The starting design is a nanobody (VHH) directed at an Xcc1710-like domain-containing protein from Maricaulaceae. It sits across a helix and neighbouring strands of the target, using all three CDRs and a little of its framework. The structures and binding effects described here are predictions, however plausible, and none has been measured.

Target sequence: MPPRAPAYQVPPIDAFGDGGFRIGGVRHEGAIALVDGAVRAWPVGEDPKALAVSDFETFLNPDDKPDVVVLGLGAKVVHPPAAVRQAFLDAGVGLEALDTPAACRVYNILAGEARRVWAALIAV

Starting nanobody: QVQLVETGGGLVQPGGSLRLSCAASGFTFSDYFFGWARQVPGKGLEWVSYILRSGATLYQDSVKGRFTISRDNAKSTVYLQMNSLKPEDTAVYYCATLDVSSSSDELPISWGQGTQVTVSS

Predicted starting complex, target first:
């Protein structure tokens, strides 16, 4: 029986911690964005309460936007700022805010099963 | 203890509709992600749809536009509305939940017992 080939595959988050992430075997320091399987630096600070709508322009582009962003907000569960939540609602993009360890686990499950799940992750 | 019970399966002709329900108990429903997966005869288990705590939904490409997942937090129930059914949709459909509140490295998934959907002339 031939193995079932995946229809679409993105690199998983292999590890997190010590101020960064390992994605597809490659180490990335600091906060990252995962955009259609590509890793990008995400130039935000460590304080999730300081996040602004402008930090999410990549995810809210009406010409190319995901179905859902998994948002990792650091070591503890916090709510993202109200303006950020409203911007995602207005754009029709789902926002799932979690602590970063949970966000990584959720991303690996959802992105392996669906194409239009992106992530924005503050490092722990 | 988490319990998931699916209902609403049956035999339907191509082009028809069914609504699956998944009654959940034993946990705080609003804190969980839910999904539907299906076991297609001769193939492995594949996901169909997820609904997140935020209400955001995700769909396999083959069912987009035809299937709608929803949740009713007051009734602790997840639904899958399946329209424009095709013979390829024939499968056992399972409700699943994902506990994202766990601090462990493992991500526990709880499954229902499944409900048969058969799309045939």
């Amino acid at each position: 029986m031939p193995p079932r080939a995946p229809a679409y595959q993105v690199p998983p988050i292999d590890a997190f911690g010590d101020g960064g992430f390992r994605i597809g075997g490659v180490r990335h320091e600091g906060a990252i964005a995962l955009v259609d399987g590509a890793v990008r630096a995400w130039p935000v600070g460590e304080d999730p309460k300081a996040l602004a709508v402008s930090d999410f322009e990549t995810f809210l582009n009406p010409d190319d936007k995901p179905d859902v962003v998994v948002l990792g907000l650091g070591a503890k569960v916090v709510h993202p700022p109200a303006a950020v939540r409203q911007a995602f609602l207005d754009a029709g993009v789902g926002l799932e805010a979690l602590d970063t360890p949970a966000a990584c686990r959720v991303y690996n499950i959802l992105a392996g099963e669906a194409r239009r799940v992106w992530a924005a992750l503050i490092a722990v | 203890q988490v319990q998931l019970v699916e209902t609403g399966g049956g035999l339907v002709q191509p082009g028809g509709s069914l609504r699956l329900s998944c009654a959940a108990s034993g946990f705080t429903f609003s804190d969980y992600f839910f999904g539907w997966a299906r076991q297609v005869p001769g193939k492995g288990l594949e996901w169909v749809s997820y609904i997140l705590r935020s209400g955001a939904t995700l769909y396999q490409d083959s069912v987009k536009g035809r299937f709608t997942i929803s949740r009713d937090n007051a009734k602790s129930t997840v639904y899958l509305q399946m329209n424009s059914l095709k013979p390829e949709d024939t499968a056992v459909y399972y409700c699943a939940t994902l506990d994202v509140s766990s601090s462990s490295d493992e991500l526990p998934i709880s499954w229902g017992q499944g409900t048969q959907v058969t799309v045939s002339s």

Numbering runs sequentially along each chain and follows no antibody scheme. The binder's Phe33, Tyr50, Leu52 and Leu58 cover a largely nonpolar patch that includes the target's Val68, Val106 and Leu110. Binder Arg53 and Ser54 make polar bonds to target Glu96, while CDR3 lies along the helix at target Arg105, Val106 and Ile109. Each step mutates the reference, meaning the leading design at that point.

## Step 1: position 107

Isoleucine goes in place of the binder's Leu107, a CDR3 residue resting against target Arg105 and Ile109. The mutation is predicted to strengthen binding, and this design becomes the reference. Isoleucine keeps the same partners, so the contacts alone do not explain the gain; its branching near the backbone may fit the helix surface more closely.

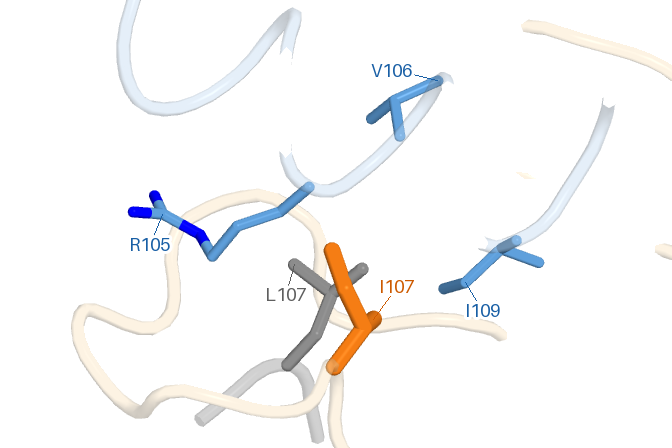
Isoleucine in place of Leu107 beside target Arg105, Val106 and Ile109, with the old side chain gray, the new one orange and target residues blue. Only one of the repeated predictions is pictured each time, with dashes for its possible hydrogen bonds; the text follows the consensus of the predictions, so the two can differ.

## Step 2: position 105

Glutamate is tried in place of binder Asp105, which only grazes target Arg105 from CDR3. Predicted binding is essentially unchanged, and aspartate stays. The longer acid also just brushes the arginine, so its extra reach appears to add nothing.

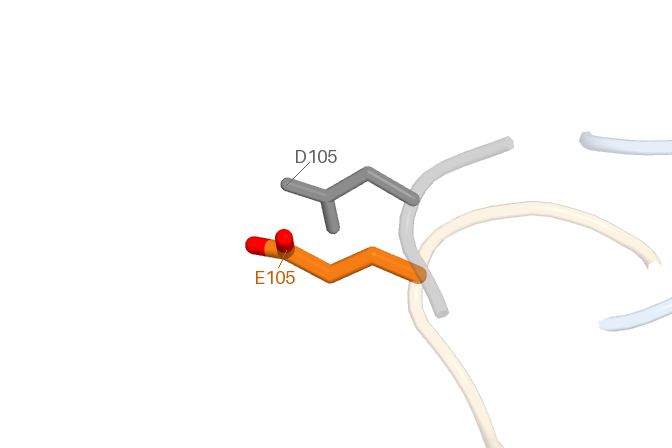
Glutamate in place of Asp105, with no target residue near enough to draw.

## Step 3: position 58

This step puts phenylalanine in place of CDR2 Leu58, which nestles among target Val68, Leu110, Ala114 and Val117. The variant is predicted to bind worse and is dropped.

The pose shifts, and the ring meets target Leu110, Glu113, Arg115 and Val117. Binder Val100 gains target Leu98, but binder Trp47 and Tyr50 lose their contacts with the helix. The ring is probably too bulky for the space leucine fills.

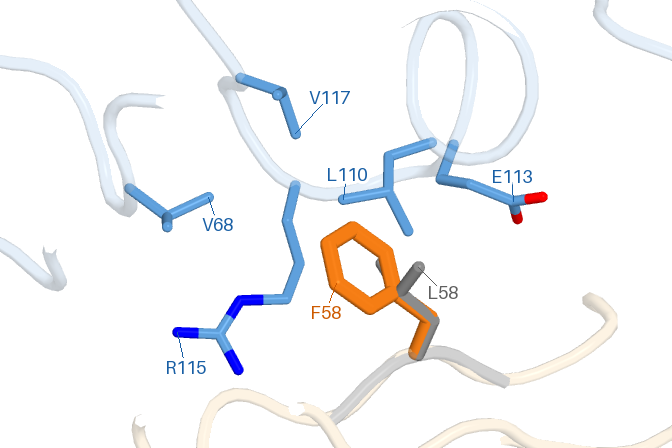
Phenylalanine in place of Leu58 near target Val68, Leu110, Glu113, Arg115 and Val117, with the old binder overlaid on the new pose.

## Step 4: positions 33, 52, 58 and 104

The binder takes tryptophan in place of Phe33, asparagine in place of Leu52, proline in place of Leu58 and valine in place of Ser104. Phe33 lies against target Glu96 and Val106, both leucines touch target Val68 and Leu110, and Ser104 skims target Arg105.

The calculation strongly disfavors the set, which is discarded. It yields no reliable pose to inspect. Losing both leucines plausibly uncovers the nonpolar patch, and proline may distort CDR2, but no single mutation can be blamed.

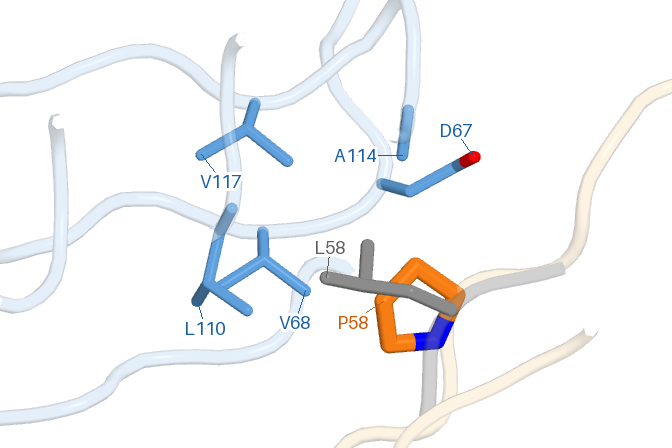
Proline in place of Leu58, overlaid on the reference pose near target Asp67, Val68, Leu110, Ala114 and Val117.

## Step 5: positions 33, 54, 98 and 104

Here the binder has leucine in place of Phe33, asparagine in place of Ser54, methionine in place of Leu98 and aspartate in place of Ser104. On the target, Phe33 contacts Glu96 and Val106, Ser54 hydrogen-bonds to Glu96 and the Leu95 backbone, Leu98 meets Ile109, and Ser104 brushes Arg105.

Together these are predicted to weaken binding greatly, so the reference stands. The variant cannot be placed with confidence. Nonpolar packing and the bonds around target Glu96 may both suffer.

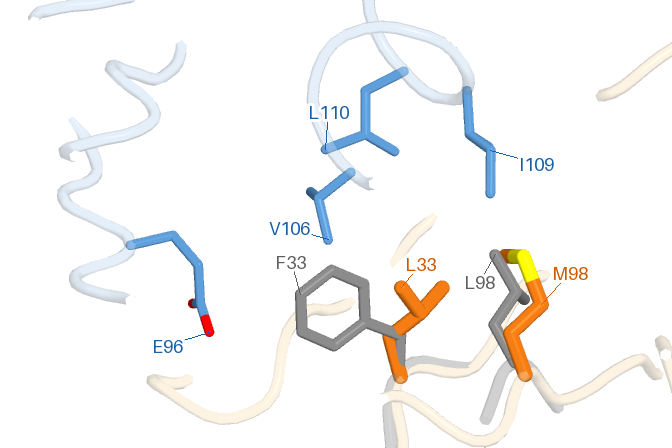
Leucine in place of Phe33 and methionine in place of Leu98, overlaid on the reference pose near target Glu96, Val106, Ile109 and Leu110.

## Step 6: positions 31, 34, 104 and 108

CDR1 receives glutamate in place of Asp31 and histidine in place of Phe34, and CDR3 receives arginine in place of Ser104 and lysine in place of Pro108. Ser104 lightly touches target Arg105; the others have no lasting contact with the target.

The combination is predicted to boost binding, and all four mutations enter the reference. Binder Arg104 hydrogen-bonds through its backbone to target Arg105, as serine does in the starting design, while the rest remain out of contact. A change in loop shape could be responsible, though the credit cannot be divided.

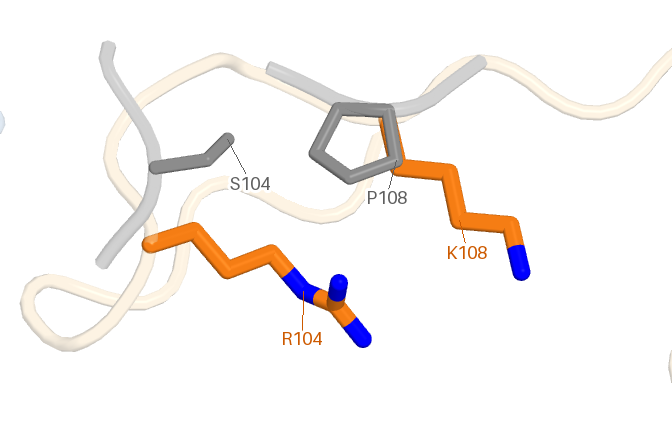
Arginine in place of Ser104 and lysine in place of Pro108, with the old binder overlaid on the new pose and no target residue near enough to draw.

## Step 7: positions 52, 53, 100 and 102

The mutations are valine in place of Leu52, lysine in place of Arg53, lysine in place of Val100 and glycine in place of Ser102. Binder Leu52 leans on target Glu96 and Leu110, and Arg53 forms a salt bridge with target Glu96 and a hydrogen bond to the Ala97 backbone. Binder Val100 touches target Val106, and Ser102 bonds to target Asp99.

This design is predicted to bind much worse and is set aside. No dependable pose emerges. Possible causes include a charge beside target Val106 and the loss of arginine's forked end, which can bond to several partners at once.

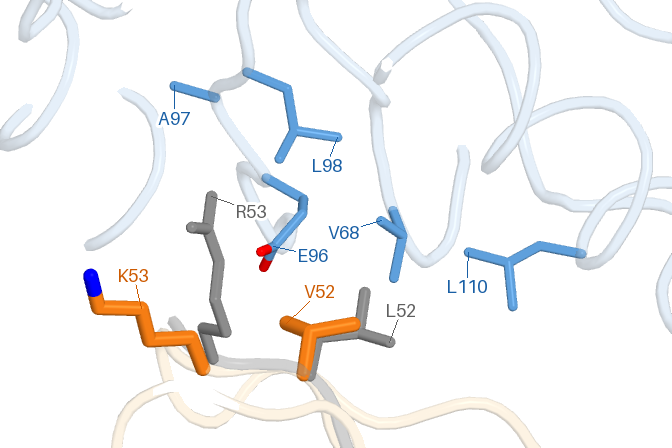
Valine in place of Leu52 and lysine in place of Arg53, overlaid on the reference pose near target Val68, Glu96, Ala97, Leu98 and Leu110.

## Step 8: positions 33, 52, 54 and 102

This variant carries tryptophan in place of Phe33, phenylalanine in place of Leu52, alanine in place of Ser54 and glycine in place of Ser102. Phe33 and Leu52 share target Glu96 and reach target Val106 and Leu110, respectively. Ser54 hydrogen-bonds to target Leu95 and Glu96, and Ser102 to target Asp99.

The set is predicted to diminish binding sharply and is not kept. The rings do add contacts: Trp33 bonds to target Glu96 and reaches Leu110, and Phe52 reaches target Val68. Alanine and glycine, however, lose the serines' hydrogen bonds. That loss, or crowding by the rings, may outweigh the additions.

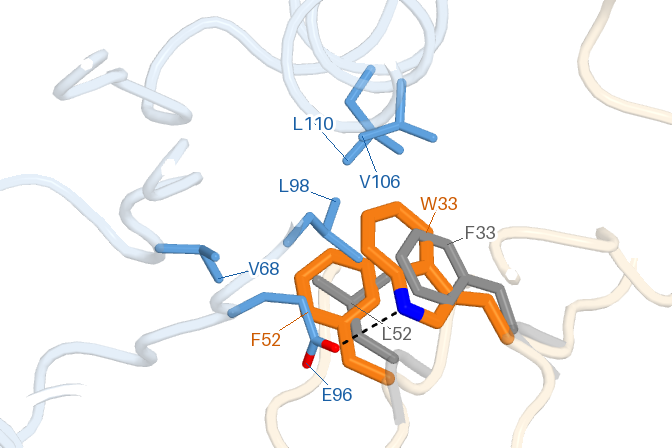
Tryptophan in place of Phe33 and phenylalanine in place of Leu52, with target Val68, Glu96, Leu98, Val106 and Leu110.

## Step 9: position 107

Tyrosine goes in place of binder Ile107, which now contacts target Arg105, Val106 and Ile109. The calculation disfavors it, and isoleucine remains. Tyrosine retains only Ile109, and binder Arg53 loses its bond to the target Ala97 backbone. A long, flat ring seems to fit this part of the helix less well than a compact side chain.

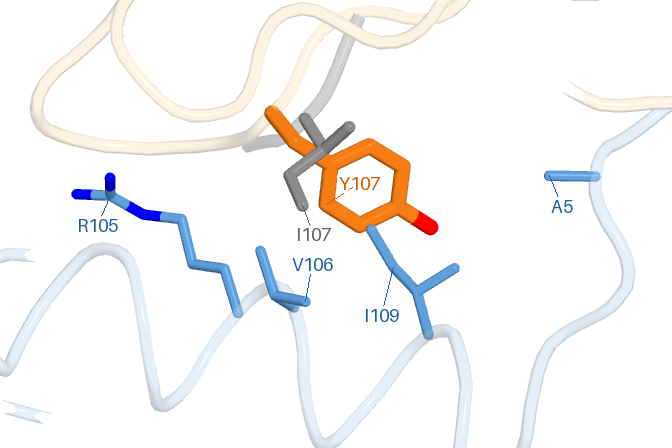
Tyrosine in place of Ile107, with target Ala5, Arg105, Val106 and Ile109.

## Step 10: positions 52, 54, 59 and 105

The binder gets glutamine in place of Leu52, alanine in place of Ser54, phenylalanine in place of Tyr59 and glutamate in place of Asp105. Leu52 contacts target Glu96 and Leu110, Ser54 bonds to target Leu95 and Glu96, Tyr59 has no regular partner, and Asp105 grazes target Arg105.

The result is predicted to bind far worse and is dropped, with no trustworthy pose. Glutamate alone was neutral in step 2, so suspicion falls mainly on the polar glutamine beside target Leu110 and the missing serine hydroxyl.

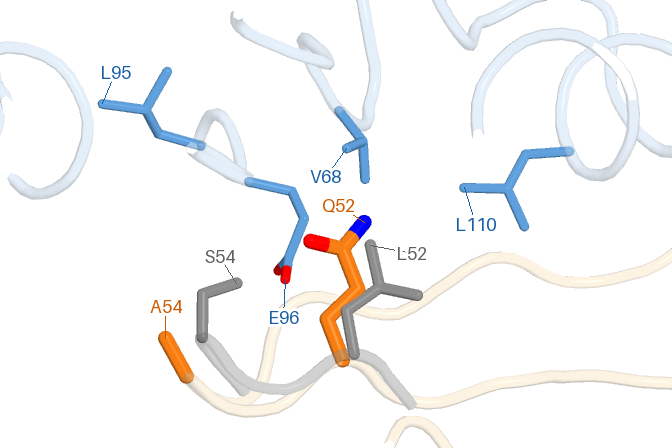
Glutamine in place of Leu52 and alanine in place of Ser54, overlaid on the reference pose near target Val68, Leu95, Glu96 and Leu110.

## Step 11: position 50

Phenylalanine is tried in place of CDR2 Tyr50, which lies against target Ile109, Leu110 and Glu113. Removing the hydroxyl is predicted to strengthen binding, and the variant becomes the reference.

The ring keeps Ile109 and Leu110 but leaves Glu113. In the binder's framework, Leu45 and Trp47 gain target Pro6, and Trp47 also gains target Ile109. Binder Ser54 loses its bond to the target Leu95 backbone, and binder Lys64 its salt bridge with target Asp67. A fully nonpolar ring probably suits this patch and lets the framework settle closer.

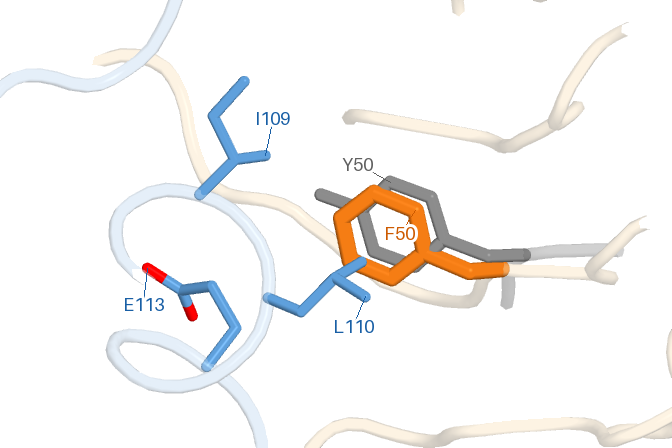
Phenylalanine in place of Tyr50, with target Ile109, Leu110 and Glu113.

## Step 12: positions 33, 53, 54 and 57

This step brings threonine in place of Phe33, threonine in place of Arg53, histidine in place of Ser54 and phenylalanine in place of Thr57. Phe33 covers target Glu96, Val106 and Leu110. Arg53 and Ser54 bond to target Glu96, Arg53 also to the target Ala97 backbone, and Thr57 skims target Asp67.

The calculation disfavors these heavily, and the reference is retained. The pose is too uncertain to read, but removing a central ring and the salt bridging arginine together is a likely cause.

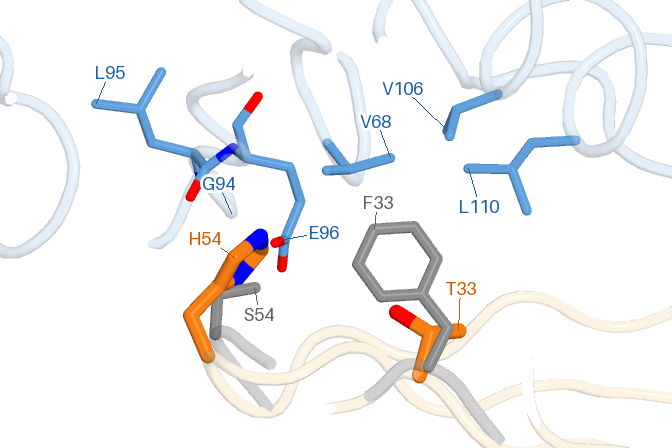
Histidine in place of Ser54 and threonine in place of Phe33, overlaid on the reference pose near target Val68, Leu95, Glu96, Val106 and Leu110.

## Step 13: position 58

Phenylalanine in place of binder Leu58 returns in the updated reference, where leucine touches target Asp67, Val68, Leu110 and Val117. It is predicted to weaken binding greatly, so leucine stays. The ring keeps Val68 and Val117 and picks up Ala114, but loses Asp67 and Leu110. As in step 3, it seems too large to seat well.

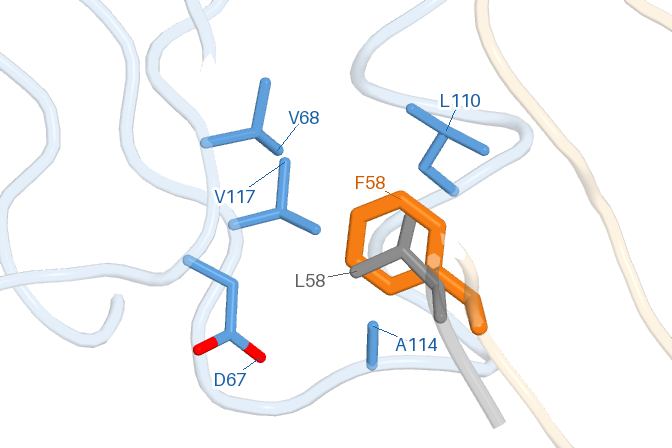
Phenylalanine in place of Leu58, with target Asp67, Val68, Leu110, Ala114 and Val117.

## Step 14: position 107

Phenylalanine goes in place of binder Ile107, still resting on target Arg105, Val106 and Ile109. The mutation is predicted to diminish binding severely and is discarded.

The ring misses Val106. Binder Ala56 also loses target Val68, and binder Asp105 loses its backbone bond to target Arg105. Together with step 9, this points to ring shape as the difficulty, although the contacts leave unclear why the predicted penalty is larger here.

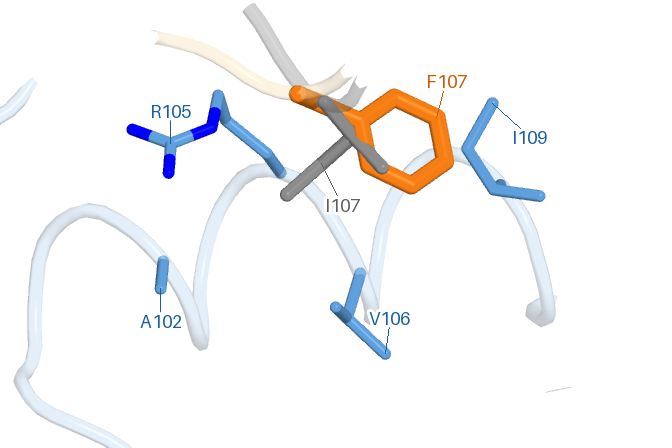
Phenylalanine in place of Ile107, with target Ala102, Arg105, Val106 and Ile109.

## Step 15: position 57

Glutamine is tried in place of CDR2 Thr57, which just brushes target Asp67. The calculation is indifferent, and threonine stays. Glutamine finds no stable partner, suggesting that this position contributes little.

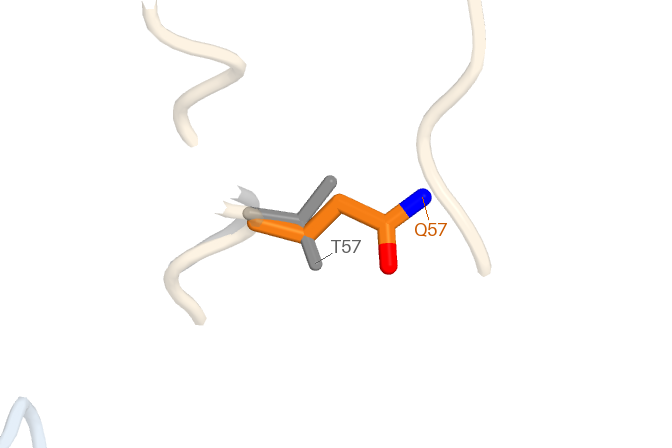
Glutamine in place of Thr57, with no target residue near enough to draw.

## The resulting design

The best design overall comes from step 11. It carries Glu31, His34, Phe50, Arg104, Ile107 and Lys108, has a confidently modelled interface, and is predicted to bind far better than the start.

Final nanobody: QVQLVETGGGLVQPGGSLRLSCAASGFTFSEYFHGWARQVPGKGLEWVSFILRSGATLYQDSVKGRFTISRDNAKSTVYLQMNSLKPEDTAVYYCATLDVSSSRDEIKISWGQGTQVTVSS

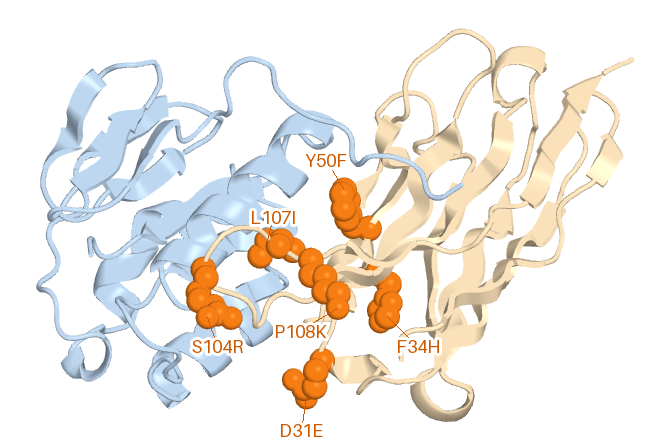
The whole final complex, with the target pale blue, the binder pale orange and side chains that differ from the start as orange spheres.

## What the target wants

The predictions favor closely fitted nonpolar side chains over target Val68, Val106, Ile109, Leu110 and Val117. Single mutations support phenylalanine at binder position 50, leucine at 58 and isoleucine at 107. Binder Phe33, Leu52, Leu98 and Val100 complete this surface, and framework Leu45, Trp47, Tyr94 and Trp111 meet the target's proline-rich N-terminal loop.

The favored polar contacts are binder Arg53 and Ser54 at target Glu96, and the CDR3 backbone at positions 103 to 105 against target Arg105. The side chains at binder positions 57 and 105 each tolerate the conservative mutation tried.

The calculations argue against aromatic rings at binder positions 58 and 107. Every variant altering binder Phe33, Leu52, Arg53 or Ser54 is also strongly disfavored, so these residues are best retained, although they were only mutated in groups and their individual importance remains an inference.